# Tuning a nanobody against a Paenibacillus larvae toxin-like protein

The starting design is a nanobody that lies against its target, a toxin-like protein from Paenibacillus larvae, using framework residues as well as all three CDRs.

Target: MGEKLGSLTIEKGQGPDSENVLSISEFGGICQEWIKVLPETNYKVELSVKQDADDGSEVTIASKNGKELGKLAIKEKESNGEFKTYTFHFHSGQNTEVGLYFVYLASSGTKHPMNVTNFKITRR

Starting nanobody: QVQLVESGGGLVQAGGSLRLSCAASGSSFSFDYMGWYRQAPGKERELVAAIDVPYGKTYYADSVKGRFTISRDNAKNTVYLQMNSLKPEDTAVYYCAALSYQTAKNYWGQGTQVTVSS

Co-folded model of the target and the binder:
Amino acid sequence: MGEKLGSLTIEKGQGPDSENVLSISEFGGICQEWIKVLPETNYKVELSVKQDADDGSEVTIASKNGKELGKLAIKEKESNGEFKTYTFHFHSGQNTEVGLYFVYLASSGTKHPMNVTNFKITRR
Amino acid sequence: QVQLVESGGGLVQAGGSLRLSCAASGSSFSFDYMGWYRQAPGKERELVAAIDVPYGKTYYADSVKGRFTISRDNAKNTVYLQMNSLKPEDTAVYYCAALSYQTAKNYWGQGTQVTVSS
């Protein structure tokens, strides 16, 4: 049983190298800890995602006041039970903290969660 | 305190229509996604429809495509689910859900019962 953060669960040892994964089963969620960033700085976001849903998912970086700074859309079932690595970019603007948000719009509900691991944010 | 309030549920014969509404109250902020989930007795809660509120892009479960339409009224912070050609298998409690990046939270309504009789 994982820790709940809205519709999020931490699943131990389920990643490609037995690392922990974040499992998203409904509508949306957020990282509870704000991510520190340097202002006026470009960043690359990398994460590994496994999902079976046909309707797609989105990963968003947004400011504390809700402004979208960067978004990755994963539009179709891309996994045969395998994680795939995705990247996207954002510019921090005047922000010193950002939020990480997952939106999972799958019709399958909790049976086929979006699993996320290996989240990495680097200055570029 | 933010509340999502569903309305429009009820009893309807198969082939009939219902329109659900979900109004947000107590909010000084906007939502980024809103949608509808449903849960039938003994089943998992499942997505029915969702809308990207700022841009209006819609998403539907396969089981409702062509019969249900989600829409929004940004001026009233309200979303609607028009349900046509209802079937007994559409019987469920329908829940409104919303996501706000500004508050870093998702929100759920209390649900409204939809019952479709044969």
């Amino acid at each position: 049983m994982g820790e709940k953060l809205g519709s999020l669960t931490i699943e131990k040892g389920q990643g490609p190298d037995s690392e922990n994964v974040l499992s998203i089963s409904e509508f949306g969620g957020i990282c509870q800890e704000w991510i520190k960033v340097l202002p006026e700085t470009n960043y690359k976001v990398e994460l590994s995602v496994k999902q079976d849903a046909d309707d797609g998912s989105e990963v968003t970086i947004a400011s504390k006041n809700g402004k979208e700074l960067g978004k990755l859309a994963i539009k179709e079932k891309e996994s045969n039970g395998e994680f795939k690595t995705y990247t996207f970019h954002f510019h921090s603007g005047q922000n010193t903290e950002v939020g990480l948000y997952f939106v999972y719009l799958a019709s399958s509900g909790t049976k086929h969660p979006m699993n996320v691991t290996n989240f990495k944010i680097t200055r570029r | 305190q933010v509340q999502l309030v569903e309305s429009g549920g009820g009893l309807v014969q198969a082939g009939g229509s219902l329109r659900l509404s979900c109004a947000a109250s107590g909010s000084s902020f906007s939502f980024d996604y809103m949608g509808w989930y449903r849960q039938a007795p003994g089943k998992e809660r499942e997505l029915v429809a969702a809308i990207d509120v700022p841009y209006g892009k819609t998403y539907y479960a396969d089981s409702v495509k062509g019969r249900f339409t989600i829409s929004r009224d940004n001026a009233k912070n309200t979303v609607y689910l028009q349900m046509n050609s209802l079937k007994p298998e559409d019987t469920a409690v329908y829940y409104c859900a919303a996501l706000s990046y500004q508050t870093a939270k998702n929100y759920w309504g209390q649900g409204t019962q939809v019952t479709v009789s044969s």

Numbering is sequential along each chain, and residues belong to the nanobody unless marked as the target's. Y33, Y37, A50 and A97 gather around target F27, while Y33 and Y59 hydrogen-bond to target E58. In CDR3, Y101 rests on target T60, A62, G66 and Y101. Every structure and binding outcome here comes from computation rather than experiment.

## Mutant 1: Y33F + A98L + Y101F

Predicted affinity falls sharply. The edits remove the hydroxyls bonded to target E58 and T60 and enlarge a residue beside target F27. No reliable binding mode emerges, so the cause stays open.

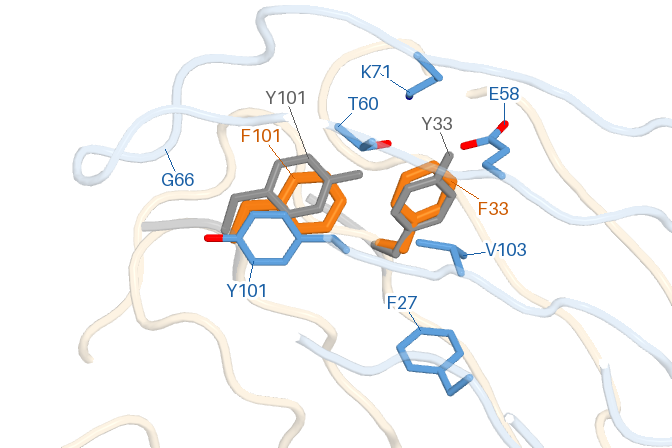
Y101F and Y33F overlaid on the earlier pose near target F27, E58 and T60, with old side chains gray, new ones orange and target residues blue. Each close-up shows one of several predicted models, with close polar atoms joined by dashes; the discussion ignores those that don't recur across predictions.

## Mutant 2: D32N

This edit is predicted to be advantageous, giving the best design so far. Both aspartate and asparagine merely graze target G66 from CDR1. Elsewhere, N106 gains contact with target G28 and Y101 loses its hydrogen bond to target T60. Removing the charge may help, but the contacts offer no clear explanation.

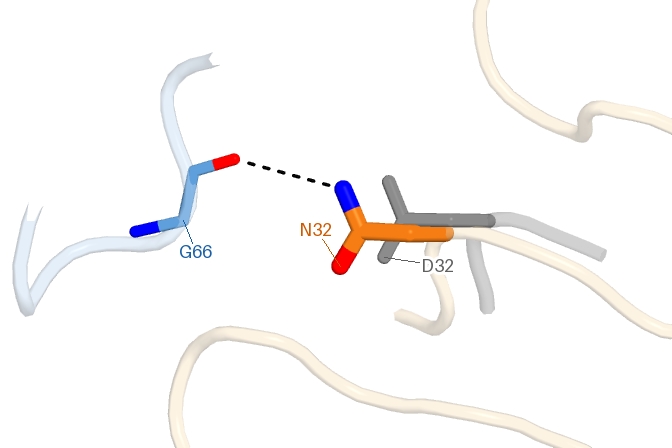
D32N beside target G66.

## Mutant 3: S30R + Y33F + N106R

The combination is predicted to be very damaging. S30 had no stable contact, Y33 bonded to target E58, and N106 lay against target K4, L5 and G28. The mutant cannot be placed confidently, and no single edit can be blamed.

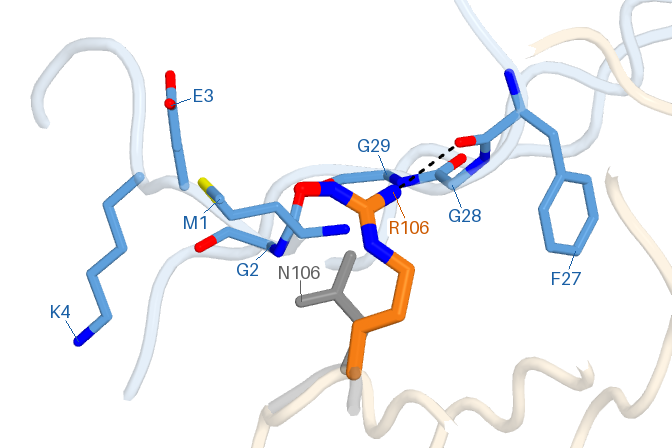
N106R near target E3, K4, F27 and G28.

## Mutant 4: Q102E

This edit is expected to reduce affinity. The CDR3 glutamine brushed target K64, N65 and G66, whereas glutamate settles against target N65. The added charge may be unwelcome, although the contacts don't show why.

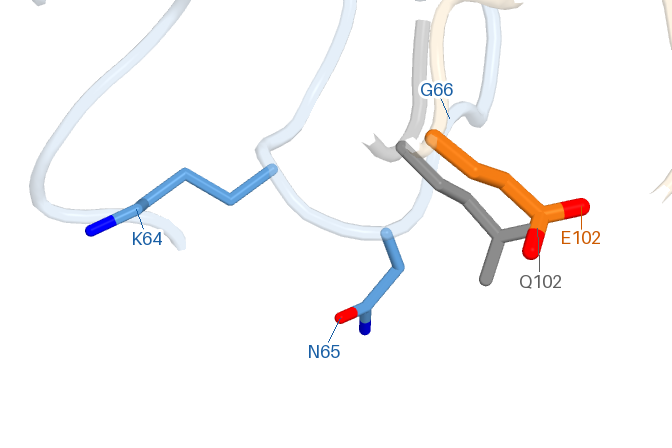
Q102E beside target K64, N65 and G66.

## Mutant 5: L99N + A104W + N106T

The result is a large predicted loss. L99 and N106 both touched target G28, and A104 fitted against target W34 and Y101. A polar residue at 99 or a bulky ring at 104 could disturb CDR3's fit, but there is no dependable pose to check.

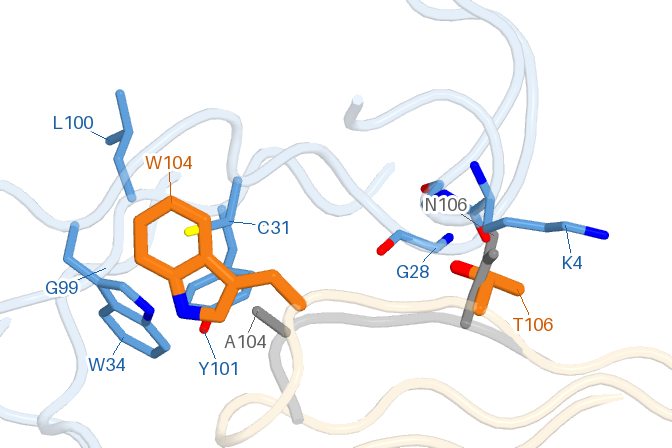
A104W and N106T overlaid on the earlier pose near target K4, G28, W34 and Y101.

## Mutant 6: Y101F + K105R + N106R

Predicted affinity rises, and all three edits join D32N in the best design so far. F101 keeps the ring against target T60, A62 and Y101, trading contact with target G66 for the hydrophobic V103. Where K105 had no lasting partner, R105 lies along target G2, E3 and K4 and hydrogen-bonds to the glycine's backbone.

R106 forms salt bridges with target E3 and E26, which neutral asparagine could not, and bonds to the backbone of target E3 and F27. R45 gives up its own bridge to target E26. The grip on the target's N-terminus plausibly drives the gain, though no edit is isolated.

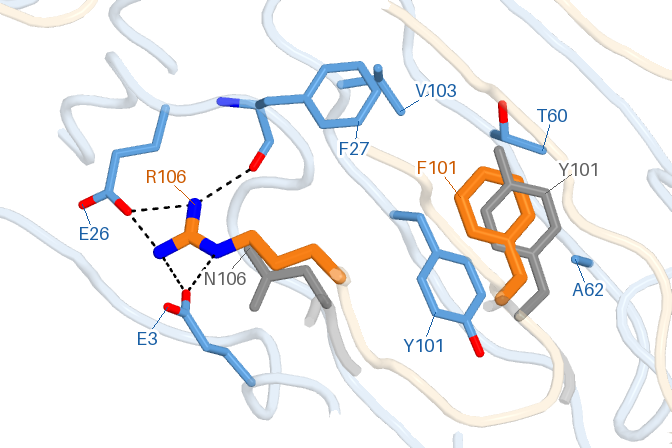
Y101F and N106R with target E3, E26, F27, T60 and V103.

## Mutant 7: Y33F + P54D + A104Q

These edits are predicted to be tolerated, with essentially no change, and are not kept. F33 loses the hydrogen bonds to target E58 and K71 but still covers target F27, V103 and L105, suggesting that the ring matters more than the hydroxyl. Q104 reaches target C31, W34 and Y101, while D54 puts a negative charge near target E68. Benefits and costs may cancel.

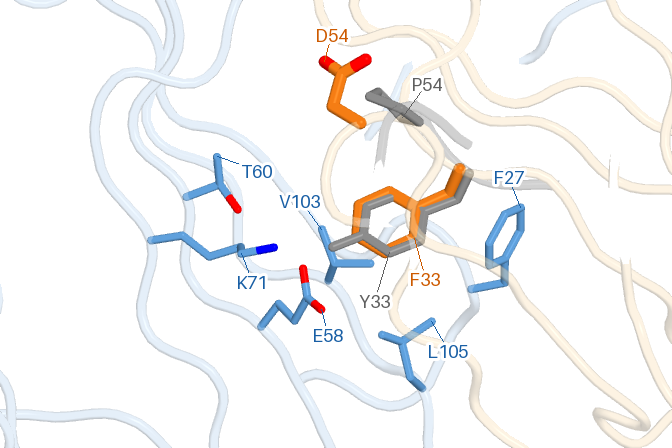
Y33F and P54D, with target F27, E58, K71 and L105.

## Mutant 8: N32H + L99F + F101I

This mutant is predicted to be very harmful. H32 loses asparagine's hydrogen bond to the target G66 backbone. F99 and I101 both lose touch with target V103, and I101 also gives up target A62 and the backbone bond to target Y101. Poorer hydrophobic fit is a likely contributor.

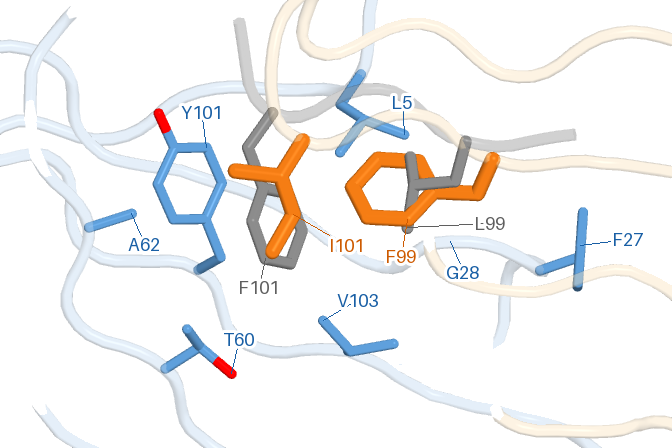
F101I and L99F near target F27, A62, Y101 and V103.

## Mutant 9: L99R + Q102L + Y107L

Predicted affinity falls steeply, and no convincing pose remains. L99 sat among target L5, F27, G28 and V103, a largely nonpolar spot that probably suits a charge poorly. The other edits may contribute, since Q102 touched target N65 and Y107 covered target M1 and G2.

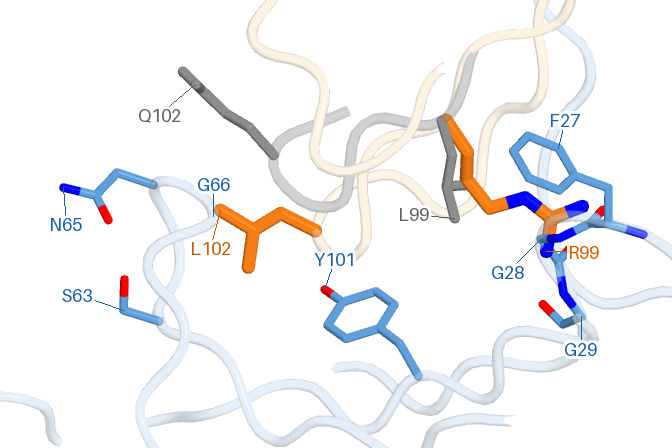
L99R and Q102L overlaid on the earlier pose near target F27, G28 and N65.

## Mutant 10: L99V + A104D + R105K

Together these are expected to reduce affinity greatly. The shorter V99 no longer reaches target G28 or V103. D104 loses the backbone pairing with target L5 and approaches target E33, where repulsion is likely. K105 lacks arginine's hydrogen bond to target G2.

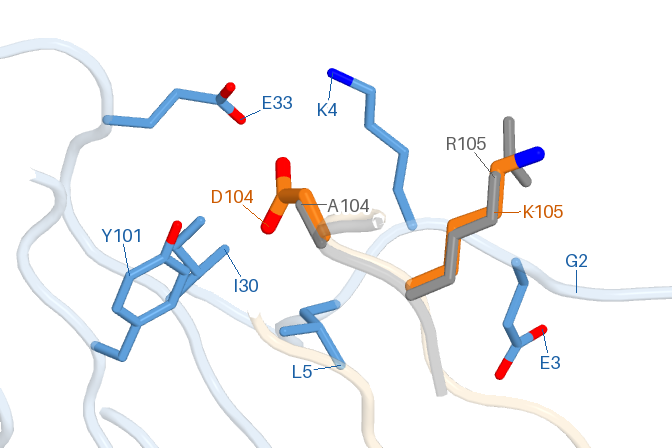
A104D and R105K with target G2, L5 and E33.

## Mutant 11: L99I + F101Y + Y107L

A large predicted loss follows. I99 loses target L5, and L107 only skims target G2, where tyrosine covered target M1 as well. Y101 hydrogen-bonds to target T60 but loses its backbone bond to target Y101. Even conservative swaps appear able to unseat CDR3.

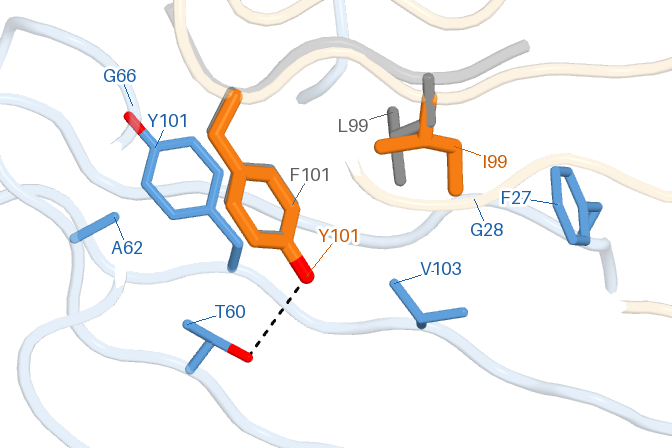
F101Y and L99I near target F27, T60, Y101 and V103.

## Mutant 12: A97S + F101A + R106G

These edits are predicted to be severely damaging. They make a contact with target F27 polar, remove the ring lying on target T60 and A62, and delete the side chain bridging target E3 and E26. Any of these could matter, and the mutant has no trustworthy pose.

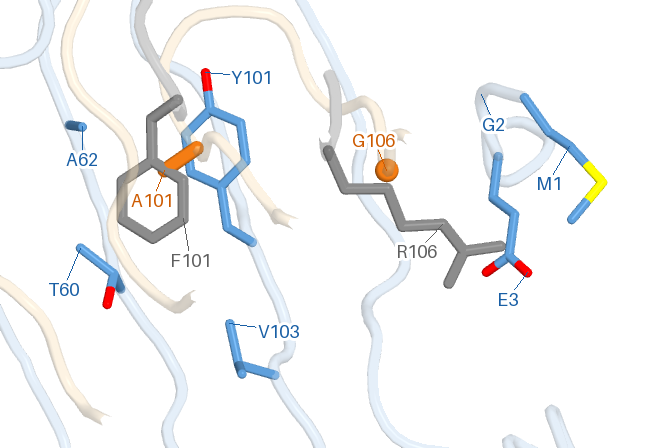
R106G and F101A near target E3, T60, A62 and Y101.

## Mutant 13: Y33F + Y55D + Q102E

This set is expected to enhance affinity and is carried into the best design so far. F33 again keeps its hydrophobic contacts without the hydroxyl. In CDR2, Y55 leaned on target E68, whereas D55 forms a salt bridge with target K71, despite lying near target E58. N32 gains a hydrogen bond to target E68.

E102 stays against target N65. Because Q102E alone was a predicted loss in an earlier background, the new salt bridge is a more tempting explanation, though an unproven one.

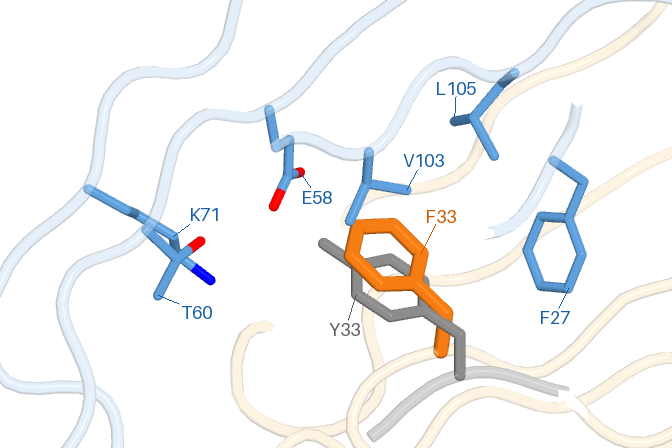
Y33F among target F27, E58, V103 and L105.

## Mutant 14: S30R + D52N + A104Q

Here the predicted loss is large. N52 hydrogen-bonds to target E58 but forfeits aspartate's salt bridge to target K71, and N32 loses its bonds to target G66 and E68. R30 finds no stable partner, while Q104 keeps the backbone pairing with target L5. That points tentatively to position 52.

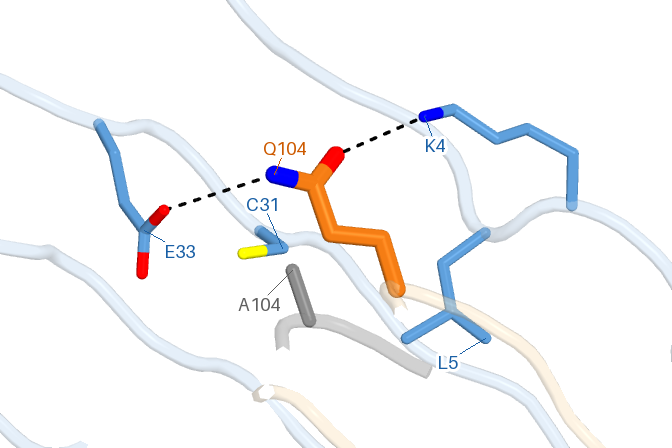
A104Q beside target K4, L5 and C31.

## Mutant 15: P54R

On its own, this edit is predicted to be highly harmful. Proline rested against target E68, but arginine only grazes target K67 and E68 and forms no salt bridge. The bond from N32 to target E68 also disappears. Proline's compact shape may suit this CDR2 site better than a long, flexible cation.

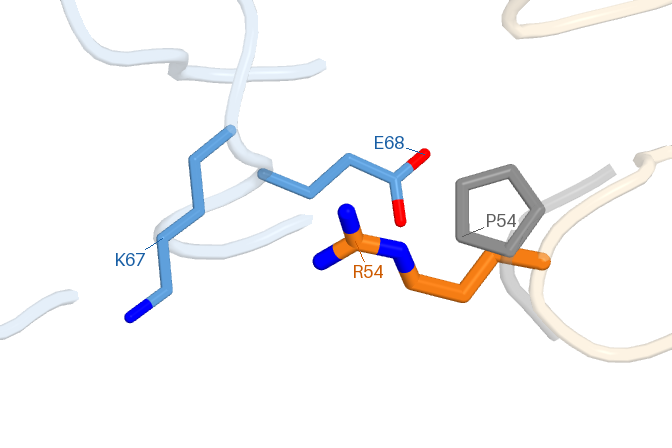
P54R beside target K67 and E68.

## Mutant 16: Y59W + L99I + E102R

Predicted affinity falls. W59 keeps target L105 and reaches target K75, but loses tyrosine's hydrogen bond to target E58 and its packing against target G56 and E76. I99 again lets go of target L5, while R102 remains on target N65. The lost contacts at 59 and 99 could both contribute.

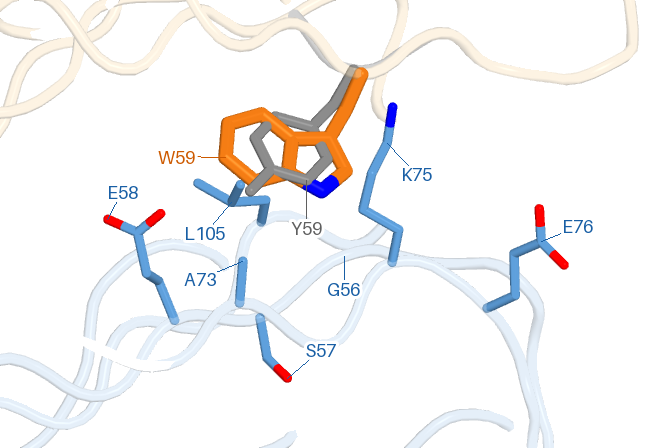
Y59W near target G56, E58, K75 and L105.

## Mutant 17: D52S + E102P + R105K

This combination is expected to reduce affinity substantially. S52 replaces the salt bridge to target K71 with a hydrogen bond, P102 shifts from target N65 to G66, and K105 loses the bond to the target G2 backbone. Weaker polar anchoring in both CDR2 and CDR3 is a plausible reading.

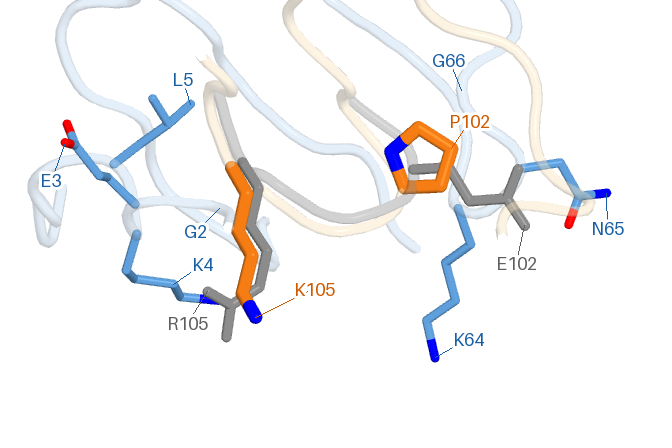
R105K and E102P with target G2, E3, N65 and G66.

## What this target wants from a binder

The best design overall is mutant 13, which carries D32N + Y33F + Y55D + Y101F + Q102E + K105R + N106R and shows a large predicted gain over the start.

Final nanobody: QVQLVESGGGLVQAGGSLRLSCAASGSSFSFNFMGWYRQAPGKERELVAAIDVPDGKTYYADSVKGRFTISRDNAKNTVYLQMNSLKPEDTAVYYCAALSFETARRYWGQGTQVTVSS

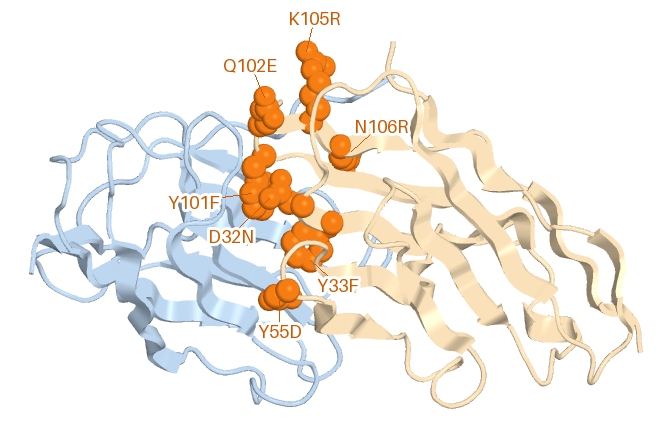
The final complex, with the target pale blue, the nanobody pale orange and side chains that differ from the start as orange spheres.

The predictions favor a hydrophobic center over target F27, V103 and L105, with aromatic rings at 33 and 101 and leucine at 99. Every mutant replacing L99 is a predicted loss, although each also carries other edits. Position 33 can do without its hydroxyl.

Around that center, they favor arginines at 105 and 106 for the target's N-terminal backbone and its acidic E3 and E26, aspartates at 52 and 55 facing target K71, and tyrosine at 59 bonded to target E58. These preferences are inferred from combined edits, whereas single edits support asparagine over aspartate at 32 and proline over arginine at 54. E102 is retained without evidence that it helps.

The predictions argue against arginine at 54 and, less directly, against removing the ring at 101, neutralizing 52, returning 105 to lysine, or placing tryptophan or aspartate at 104.